# Designing a minibinder against a Lachnospiraceae Hpt domain

How can a small protein fit a surface that mixes charge with grease? This site, on an Hpt domain-containing protein from Lachnospiraceae, sets arginines, lysines and aspartates beside aromatic and aliphatic side chains. A binder that covers it displaces water from both kinds of group.

Target sequence: MTLQELYEKLGGNYEGILERFGKEERIQRFVLLFLKDDSYDLFLGEFEKQNISEAFRAIHTLKGVCMNLGFEALFAPVNEITEALRREDLQKGEEWKESLVSEYKRHIELIRKYERECHGC

Starting binder, 64 residues: SIEERVEEALRKIEELRRNRIISPATYKVLIYAIEEVVDEGDELAIRIAENIVNYFWKEYQAMQ

Predicted structure:
Amino acid sequence: MTLQELYEKLGGNYEGILERFGKEERIQRFVLLFLKDDSYDLFLGEFEKQNISEAFRAIHTLKGVCMNLGFEALFAPVNEITEALRREDLQKGEEWKESLVSEYKRHIELIRKYERECHGC
Amino acid sequence: SIEERVEEALRKIEELRRNRIISPATYKVLIYAIEEVVDEGDELAIRIAENIVNYFWKEYQAMQ
């Protein structure tokens, strides 16, 4: 699987991200570092505890990562939860949690497949 | 100057990491970008770093 094919499967804007980063090697490096970002796990743990302050910090980090990498499909539920928690609306955040979990798992699975098929990663 | 931009970006990167505003993975992304500026003269890399830093810095300053 090529990096362009990965972005097509993710529903992201490969042409835009290539323009932003200038070369595929940089995109690849940053995409693979996403697999090591702990913001999602931290968000889920803190949100389940209803610790709004720490959950907001974690989801806000994840939002910035999604924006930077052009993960538009994952950005949508991440952004909704970020804004819900900014106003301390736990109910609204809960409404978007299932979408977040689904999109995050889909992104991680596709990126891991890309990593396994990419020699020299 | 590029040197001044690198110094300012690094100062903010370290403060954001110290206060746990950015994740360790995001810190590595930013350091890689800074290294590309310093080692290769990659002027796009400084813009990439600044864009990421400014996103986090805005929220961090609002929290202060």

Every structure and outcome here is a computed prediction, not a laboratory measurement. Each design is made from the current lead and compared with it, beginning with the starting binder. Substitutions are always in the binder.

## Helix 2 and the surrounding charges

Lys28 packs on the target's Leu33, while Glu36 forms salt bridges with its Lys23, Arg26 and Arg29. Do tryptophan in place of Lys28 and arginine in place of Glu36 help, hurt or do neither?

Result: They hurt predicted binding badly. No reliable bound structure emerges, and this pair cannot tell us which substitution is responsible.

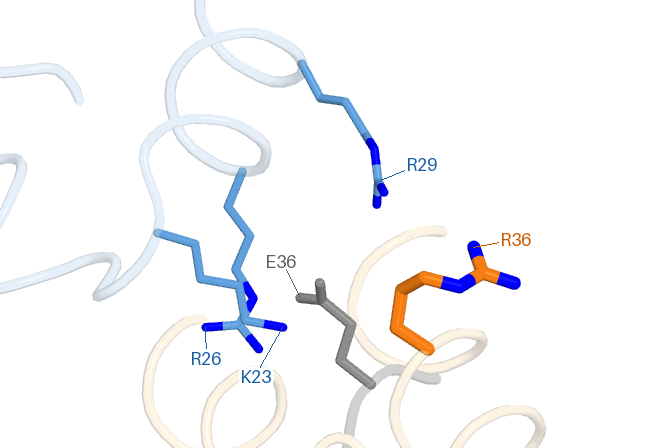
Arginine in place of Glu36 by the target's Lys23, Arg26 and Arg29, with the old side chain gray, the new one orange and target residues blue. Dashes in these pictures mark polar contacts in a single prediction; the text follows the consensus of the predictions, so the two can differ.

Now take arginine in place of Glu36 alone, facing that same basic cluster. Gain, loss or wash?

Result: A large predicted loss, again with no dependable pose. Attraction probably becomes repulsion. This substitution suffices to explain the previous design, leaving the tryptophan's effect unknown.

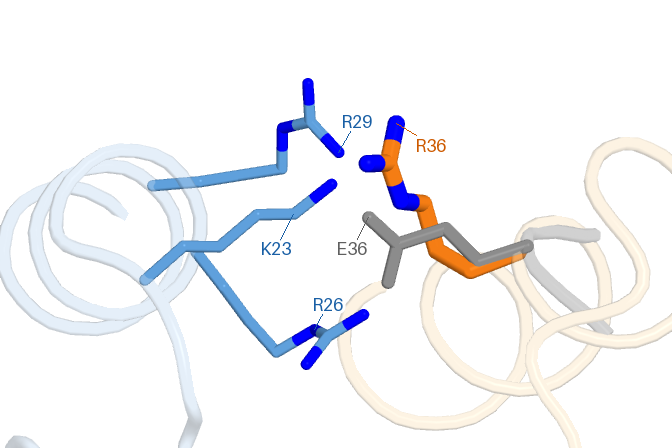
Arginine in place of Glu36, overlaid on the earlier pose with the target's Lys23, Arg26 and Arg29.

The binder's Arg20 lies near the target's like-charged Arg57, and Ala25 packs on the target's Asp37. Is glutamine in place of Arg20, with glutamate in place of Ala25, beneficial, detrimental or neutral?

Result: Strongly detrimental in the prediction. Gln20 only grazes Arg57, and both Glu25 and Ser23 engage the target's Asp38 instead of Asp37. Despite new contacts elsewhere, the binder's Asn19 and Ile21 lose their backbone hydrogen bonds to the target's Arg57 and Thr61. An acid beside aspartates may displace the loop, though neither substitution is isolated.

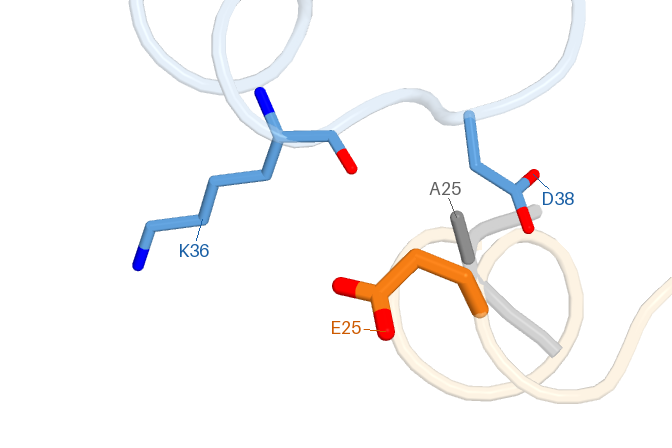
Glutamate in place of Ala25 near the target's Lys36 and Asp38, with the old binder laid onto the new pose.

Glu36 pairs with the basic cluster, while Glu59 packs on the target's Phe56 and His60 and pairs with its Arg86. Do glutamine in place of Glu36 and threonine in place of Glu59 affect binding?

Result: They seem to: predicted binding weakens greatly. Gln36 merely packs on Arg29, and Thr59 contacts His60, adding a hydrogen bond there. Losing the salt bridges at both positions is the likely cost, in unknown shares.

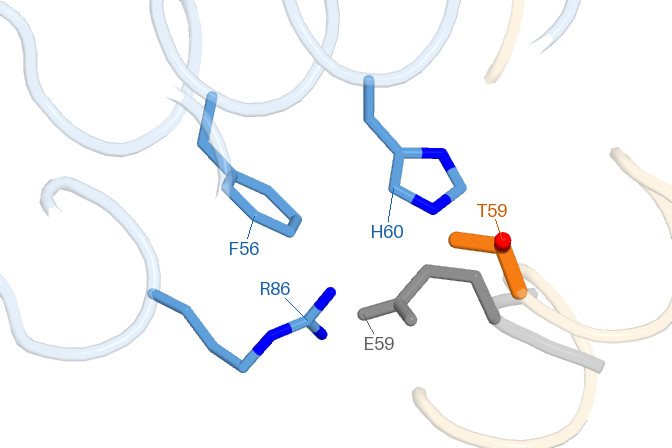
Threonine in place of Glu59 with the target's Phe56, His60 and Arg86.

Asp42, in a loop, forms a salt bridge with the target's Arg26. Is lysine in place of Asp42 likely to be harmful?

Result: Yes, very harmful in the prediction, which cannot place the binder with confidence. The target's basic patch presumably repels another positive charge.

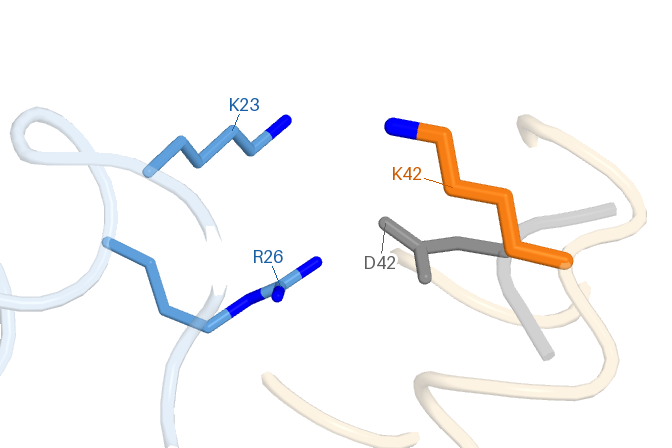
Lysine in place of Asp42, overlaid on the earlier pose with the target's Lys23 and Arg26.

## The helical faces

Return to Lys28, resting on the target's Leu33. Does leucine in place of Lys28 help, hurt or do neither?

Result: Neither; predicted binding is about the same, and the lead stays. Leu28 still packs on Leu33, suggesting that lysine contributes its carbon chain here more than its charge.

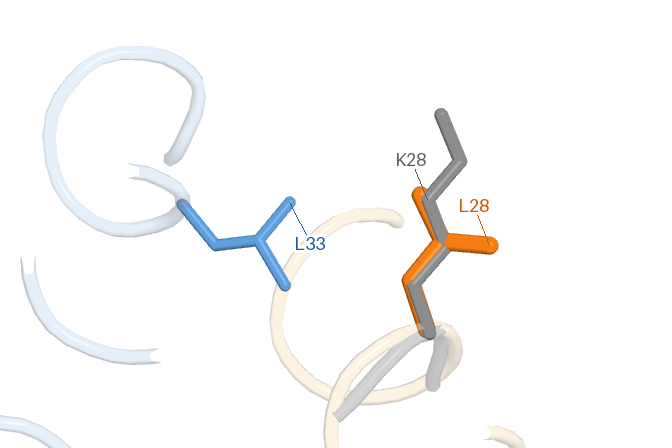
Leucine in place of Lys28 beside the target's Leu33.

Leu44, on helix 3, packs on the target's Phe21. Is isoleucine in place of Leu44 a gain, a loss or a wash?

Result: A predicted wash, and it is not kept. Ile44 only brushes Phe21 and its neighbours, so close packing here may matter little.

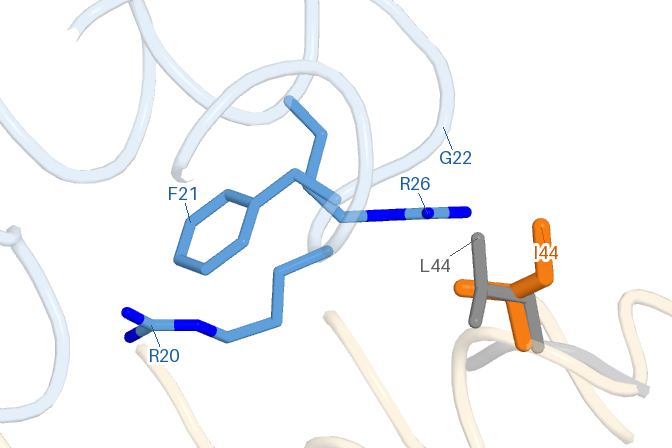
Isoleucine in place of Leu44 with the target's Arg20, Phe21, Gly22 and Arg26.

Tyr55 lies across the target's His60, Lys63, Gly64 and Met67, hydrogen bonding to His60 and the backbone of His60 and Gly64. Which label suits leucine in place of Tyr55: beneficial, detrimental or neutral?

Result: Detrimental, by a wide predicted margin. Leu55 touches the target's Gly64, Met67 and Asn68 but leaves His60 and Lys63. The binder's Phe56 also loses its packing on the target's His60 and Thr61. Ring and hydroxyl vanish together, so either could matter.

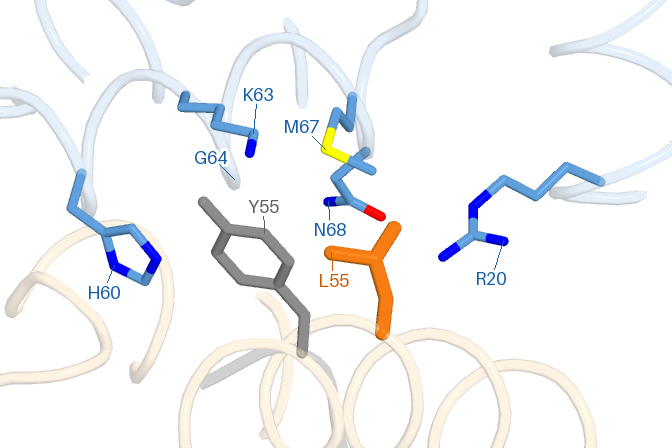
Leucine in place of Tyr55 with the target's His60, Lys63, Gly64, Met67 and Asn68.

## The first loop and helix 3

Ser23 hydrogen bonds to the target's Asp37. Does alanine in place of Ser23 affect binding?

Result: It seems to: predicted binding weakens. Ala23 makes only glancing contacts around Asp37. Without the hydroxyl, the loop probably loses an anchor.

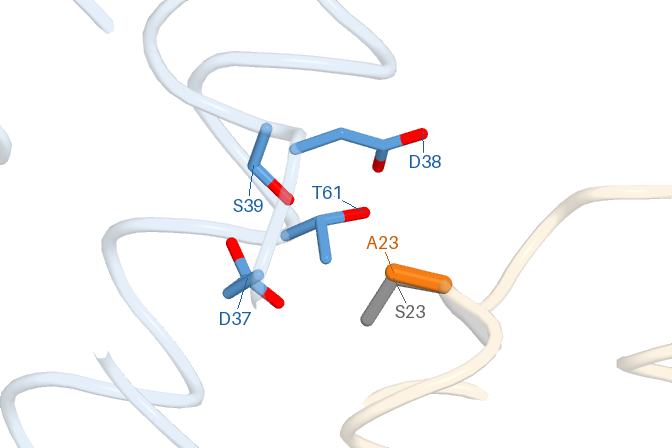
Alanine in place of Ser23 with the target's Asp37, Asp38, Ser39 and Thr61.

The binder's Arg20 sits near the target's Arg57, and Tyr55 spans the target patch from His60 to Met67. Is serine in place of Arg20, with methionine in place of Tyr55, likely to be harmful?

Result: Yes, predicted binding is far weaker. Ser20 hardly reaches Arg57, and the binder's Asn19 loses its backbone hydrogen bond there. Met55 packs on Gly64 and Met67 but, like leucine, misses His60 and Lys63. That resemblance implicates position 55 without clearing the serine.

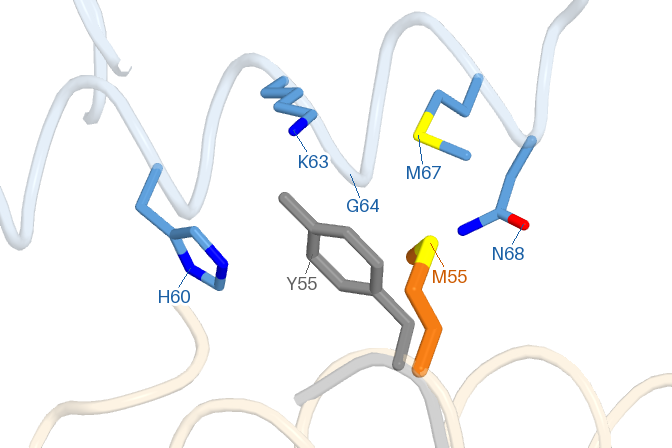
Methionine in place of Tyr55 with the target's His60, Lys63, Gly64, Met67 and Asn68.

Ile48 packs on the target's Phe21 and Arg26. Does leucine in place of Ile48 help, hurt or do neither?

Result: It hurts in the prediction. Leu48 keeps those partners and adds the target's Arg20 and Phe30, so the contacts do not explain the loss. Touching more residues need not mean fitting better.

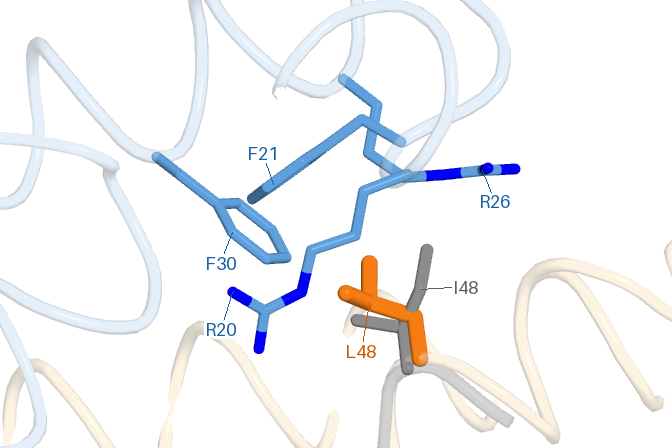
Leucine in place of Ile48 with the target's Arg20, Phe21, Arg26 and Phe30.

Glu59 meets the target's Phe56, His60 and Arg86. What about leucine in place of Glu59: gain, loss or wash?

Result: A large predicted loss. Leu59 retains only His60, and the binder's Tyr55 loses its packing on the target's Lys63 and its hydrogen bond to Gly64. The glutamate probably both pairs with Arg86 and steadies its neighbourhood.

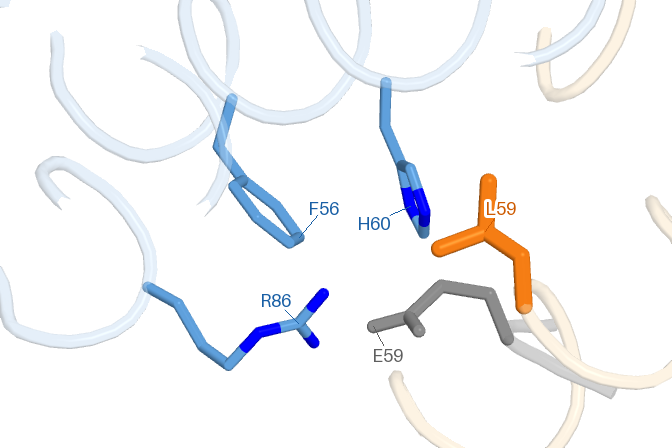
Leucine in place of Glu59 with the target's Phe56, His60 and Arg86.

Consider the binder's Arg20, near the target's Arg57, together with Glu59, paired with its Arg86. Are methionine in place of Arg20 and lysine in place of Glu59 beneficial, detrimental or neutral?

Result: Strongly detrimental in the prediction, with no trustworthy complex. Lysine facing Arg86 is a plausible cause, though methionine's share is unknown.

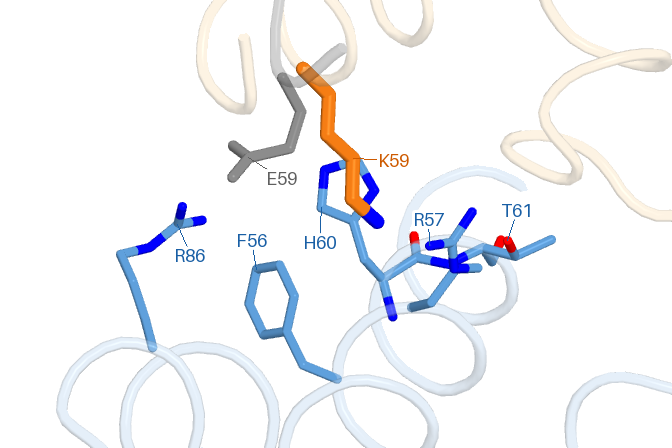
Lysine in place of Glu59, overlaid on the earlier pose with the target's Phe56, His60 and Arg86.

## The two loops

Back to Ser23 and its hydrogen bond with the target's Asp37. Does lysine in place of Ser23 affect binding?

Result: It seems to: predicted binding weakens sharply, and the pose becomes uncertain. Although lysine complements aspartate in charge, it may be too long for a place that suits a small hydroxyl.

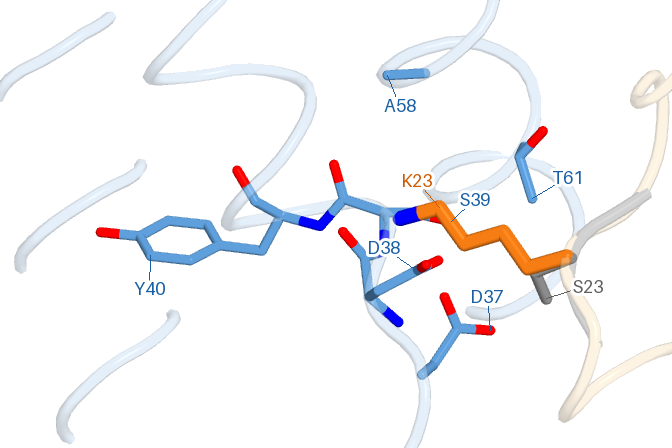
Lysine in place of Ser23, overlaid on the earlier pose with the target's Asp37, Asp38, Ser39 and Thr61.

Asp42 pairs with the target's Arg26. Is glutamine in place of Asp42 likely to be harmful?

Result: Yes, severely so in the prediction, with no settled binding mode. Since a neutral amide fares badly as well as lysine, the negative charge itself probably matters.

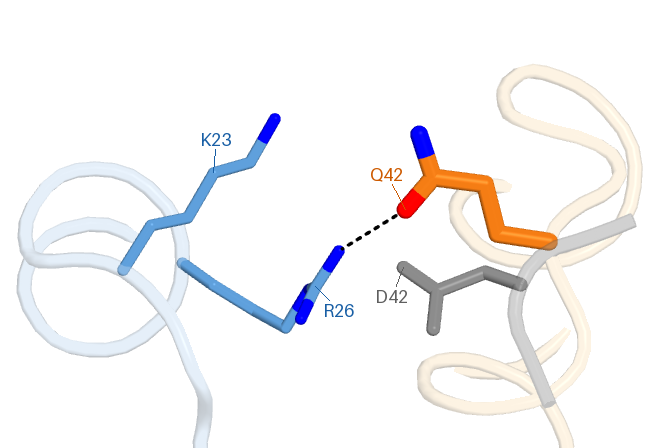
Glutamine in place of Asp42 with the target's Lys23 and Arg26.

Ser23 bonds to the target's Asp37, while Ala45 just grazes its Arg26. Do alanine in place of Ser23 and aspartate in place of Ala45 help, hurt or do neither?

Result: They hurt predicted binding greatly, leaving no convincing pose. Ala23 alone costs less, so the aspartate appears to add harm, for reasons the contacts cannot show. A nearby arginine does not guarantee that an acid fits.

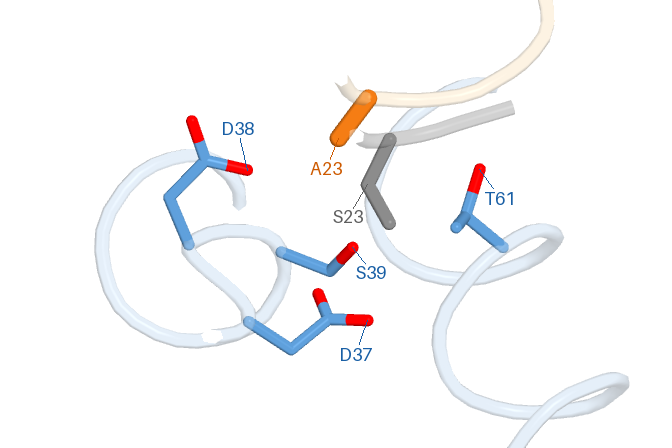
Alanine in place of Ser23, overlaid on the earlier pose with the target's Asp37, Asp38, Ser39 and Thr61.

## Side chains along helices 2 and 3

Tyr55 offers both packing and hydrogen bonds to the target patch around His60 and Gly64. Is phenylalanine in place of Tyr55 a gain, a loss or a wash?

Result: A predicted gain, and this design becomes the current lead. Phe55 loses the hydrogen bonds but still packs on the target's His60, Lys63, Gly64 and Met67. Set beside leucine and methionine, this suggests that the flat ring is what counts, lying over a glycine that leaves it room. The hydroxyl may not repay the cost of shedding water.

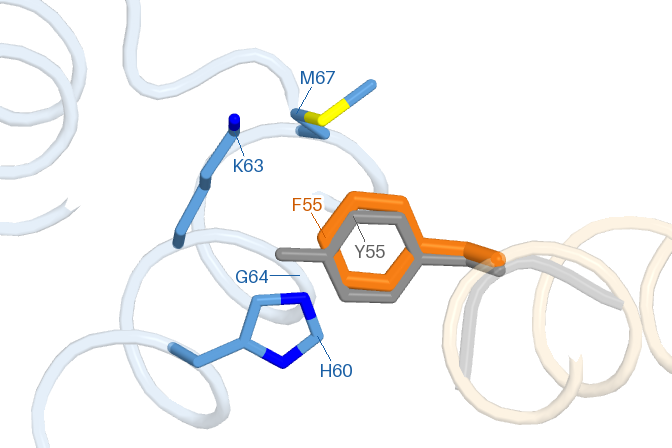
Phenylalanine in place of Tyr55 with the target's His60, Lys63, Gly64 and Met67.

In this lead, Thr26 lightly touches the target's Asp37, Thr61 and Val65, and Tyr32 packs on and hydrogen bonds to its Arg29. Are valine in place of Thr26 and isoleucine in place of Tyr32 beneficial, detrimental or neutral?

Result: Predicted to be beneficial, and both join Phe55 in the current lead. Val26 makes the same light contacts. Ile32 gives up the hydrogen bond and packs on the target's Arg29 and Phe30, while Glu36 loses its bridge to the target's Lys23. Better nonpolar packing may explain the gain, but neither substitution can claim it alone.

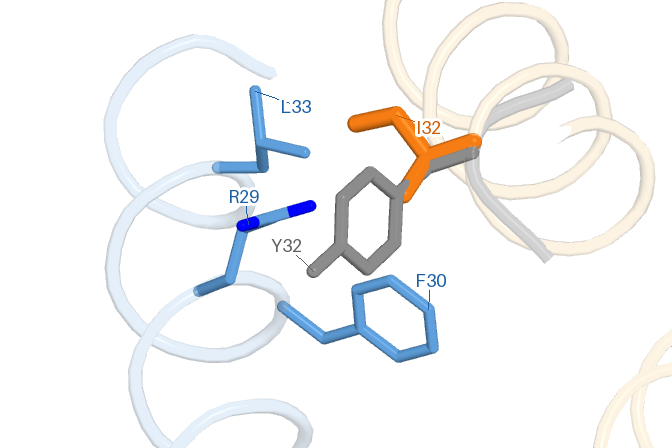
Isoleucine in place of Tyr32 with the target's Arg29, Phe30 and Leu33.

Ala25 rests on the target's Asp37, and Ile32 on its Arg29 and Phe30. Do arginine in place of Ala25 and methionine in place of Ile32 affect binding?

Result: They seem to: predicted binding weakens greatly, and neither is kept. Arg25 packs on the target's Lys36 and Asp37 and hydrogen bonds to the Lys36 backbone, while Met32 trades Phe30 for Leu33. Crowding at position 25 or the lost Phe30 contact could be responsible.

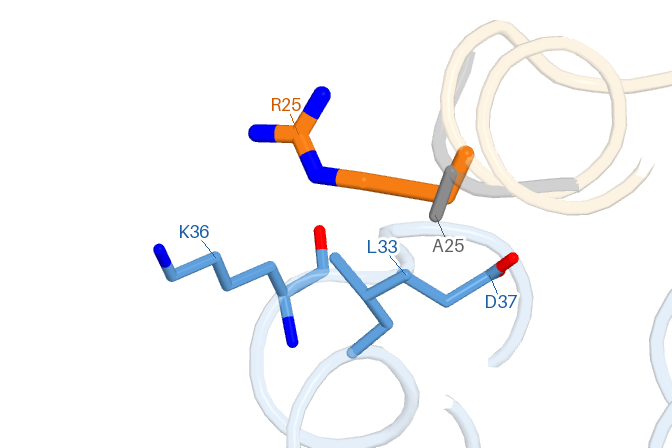
Arginine in place of Ala25 with the target's Leu33, Lys36 and Asp37.

## What this target wants

The best design carries Val26, Ile32 and Phe55. It has a confidently modelled interface and is predicted to bind better than the starting binder.

Final sequence: SIEERVEEALRKIEELRRNRIISPAVYKVLIIAIEEVVDEGDELAIRIAENIVNFFWKEYQAMQ

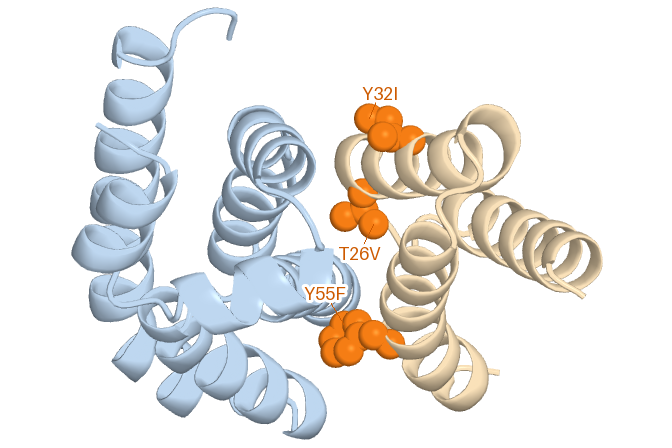
The final complex, with the target pale blue, the binder pale orange and side chains that differ from the start as orange spheres.

The predictions favor acids at binder positions 36 and 42, facing the target's Lys23, Arg26 and Arg29, and glutamate at 59, facing its Arg86. They favor serine at 23 for the target's Asp37, and phenylalanine at 55 across its His60, Lys63, Gly64 and Met67. Isoleucine is preferred to leucine at 48, against the target's Phe21 and Arg26, while Val26 and Ile32 are supported as a pair. Positions 28 and 44 tolerate the aliphatic replacements tried.

The same predictions argue against neutralizing or reversing those acids, removing the ring at 55, or taking the hydroxyl from 23. Long charged side chains at 25, substitutions at 20 and aspartate at 45 also warrant caution, although each appears only alongside another change.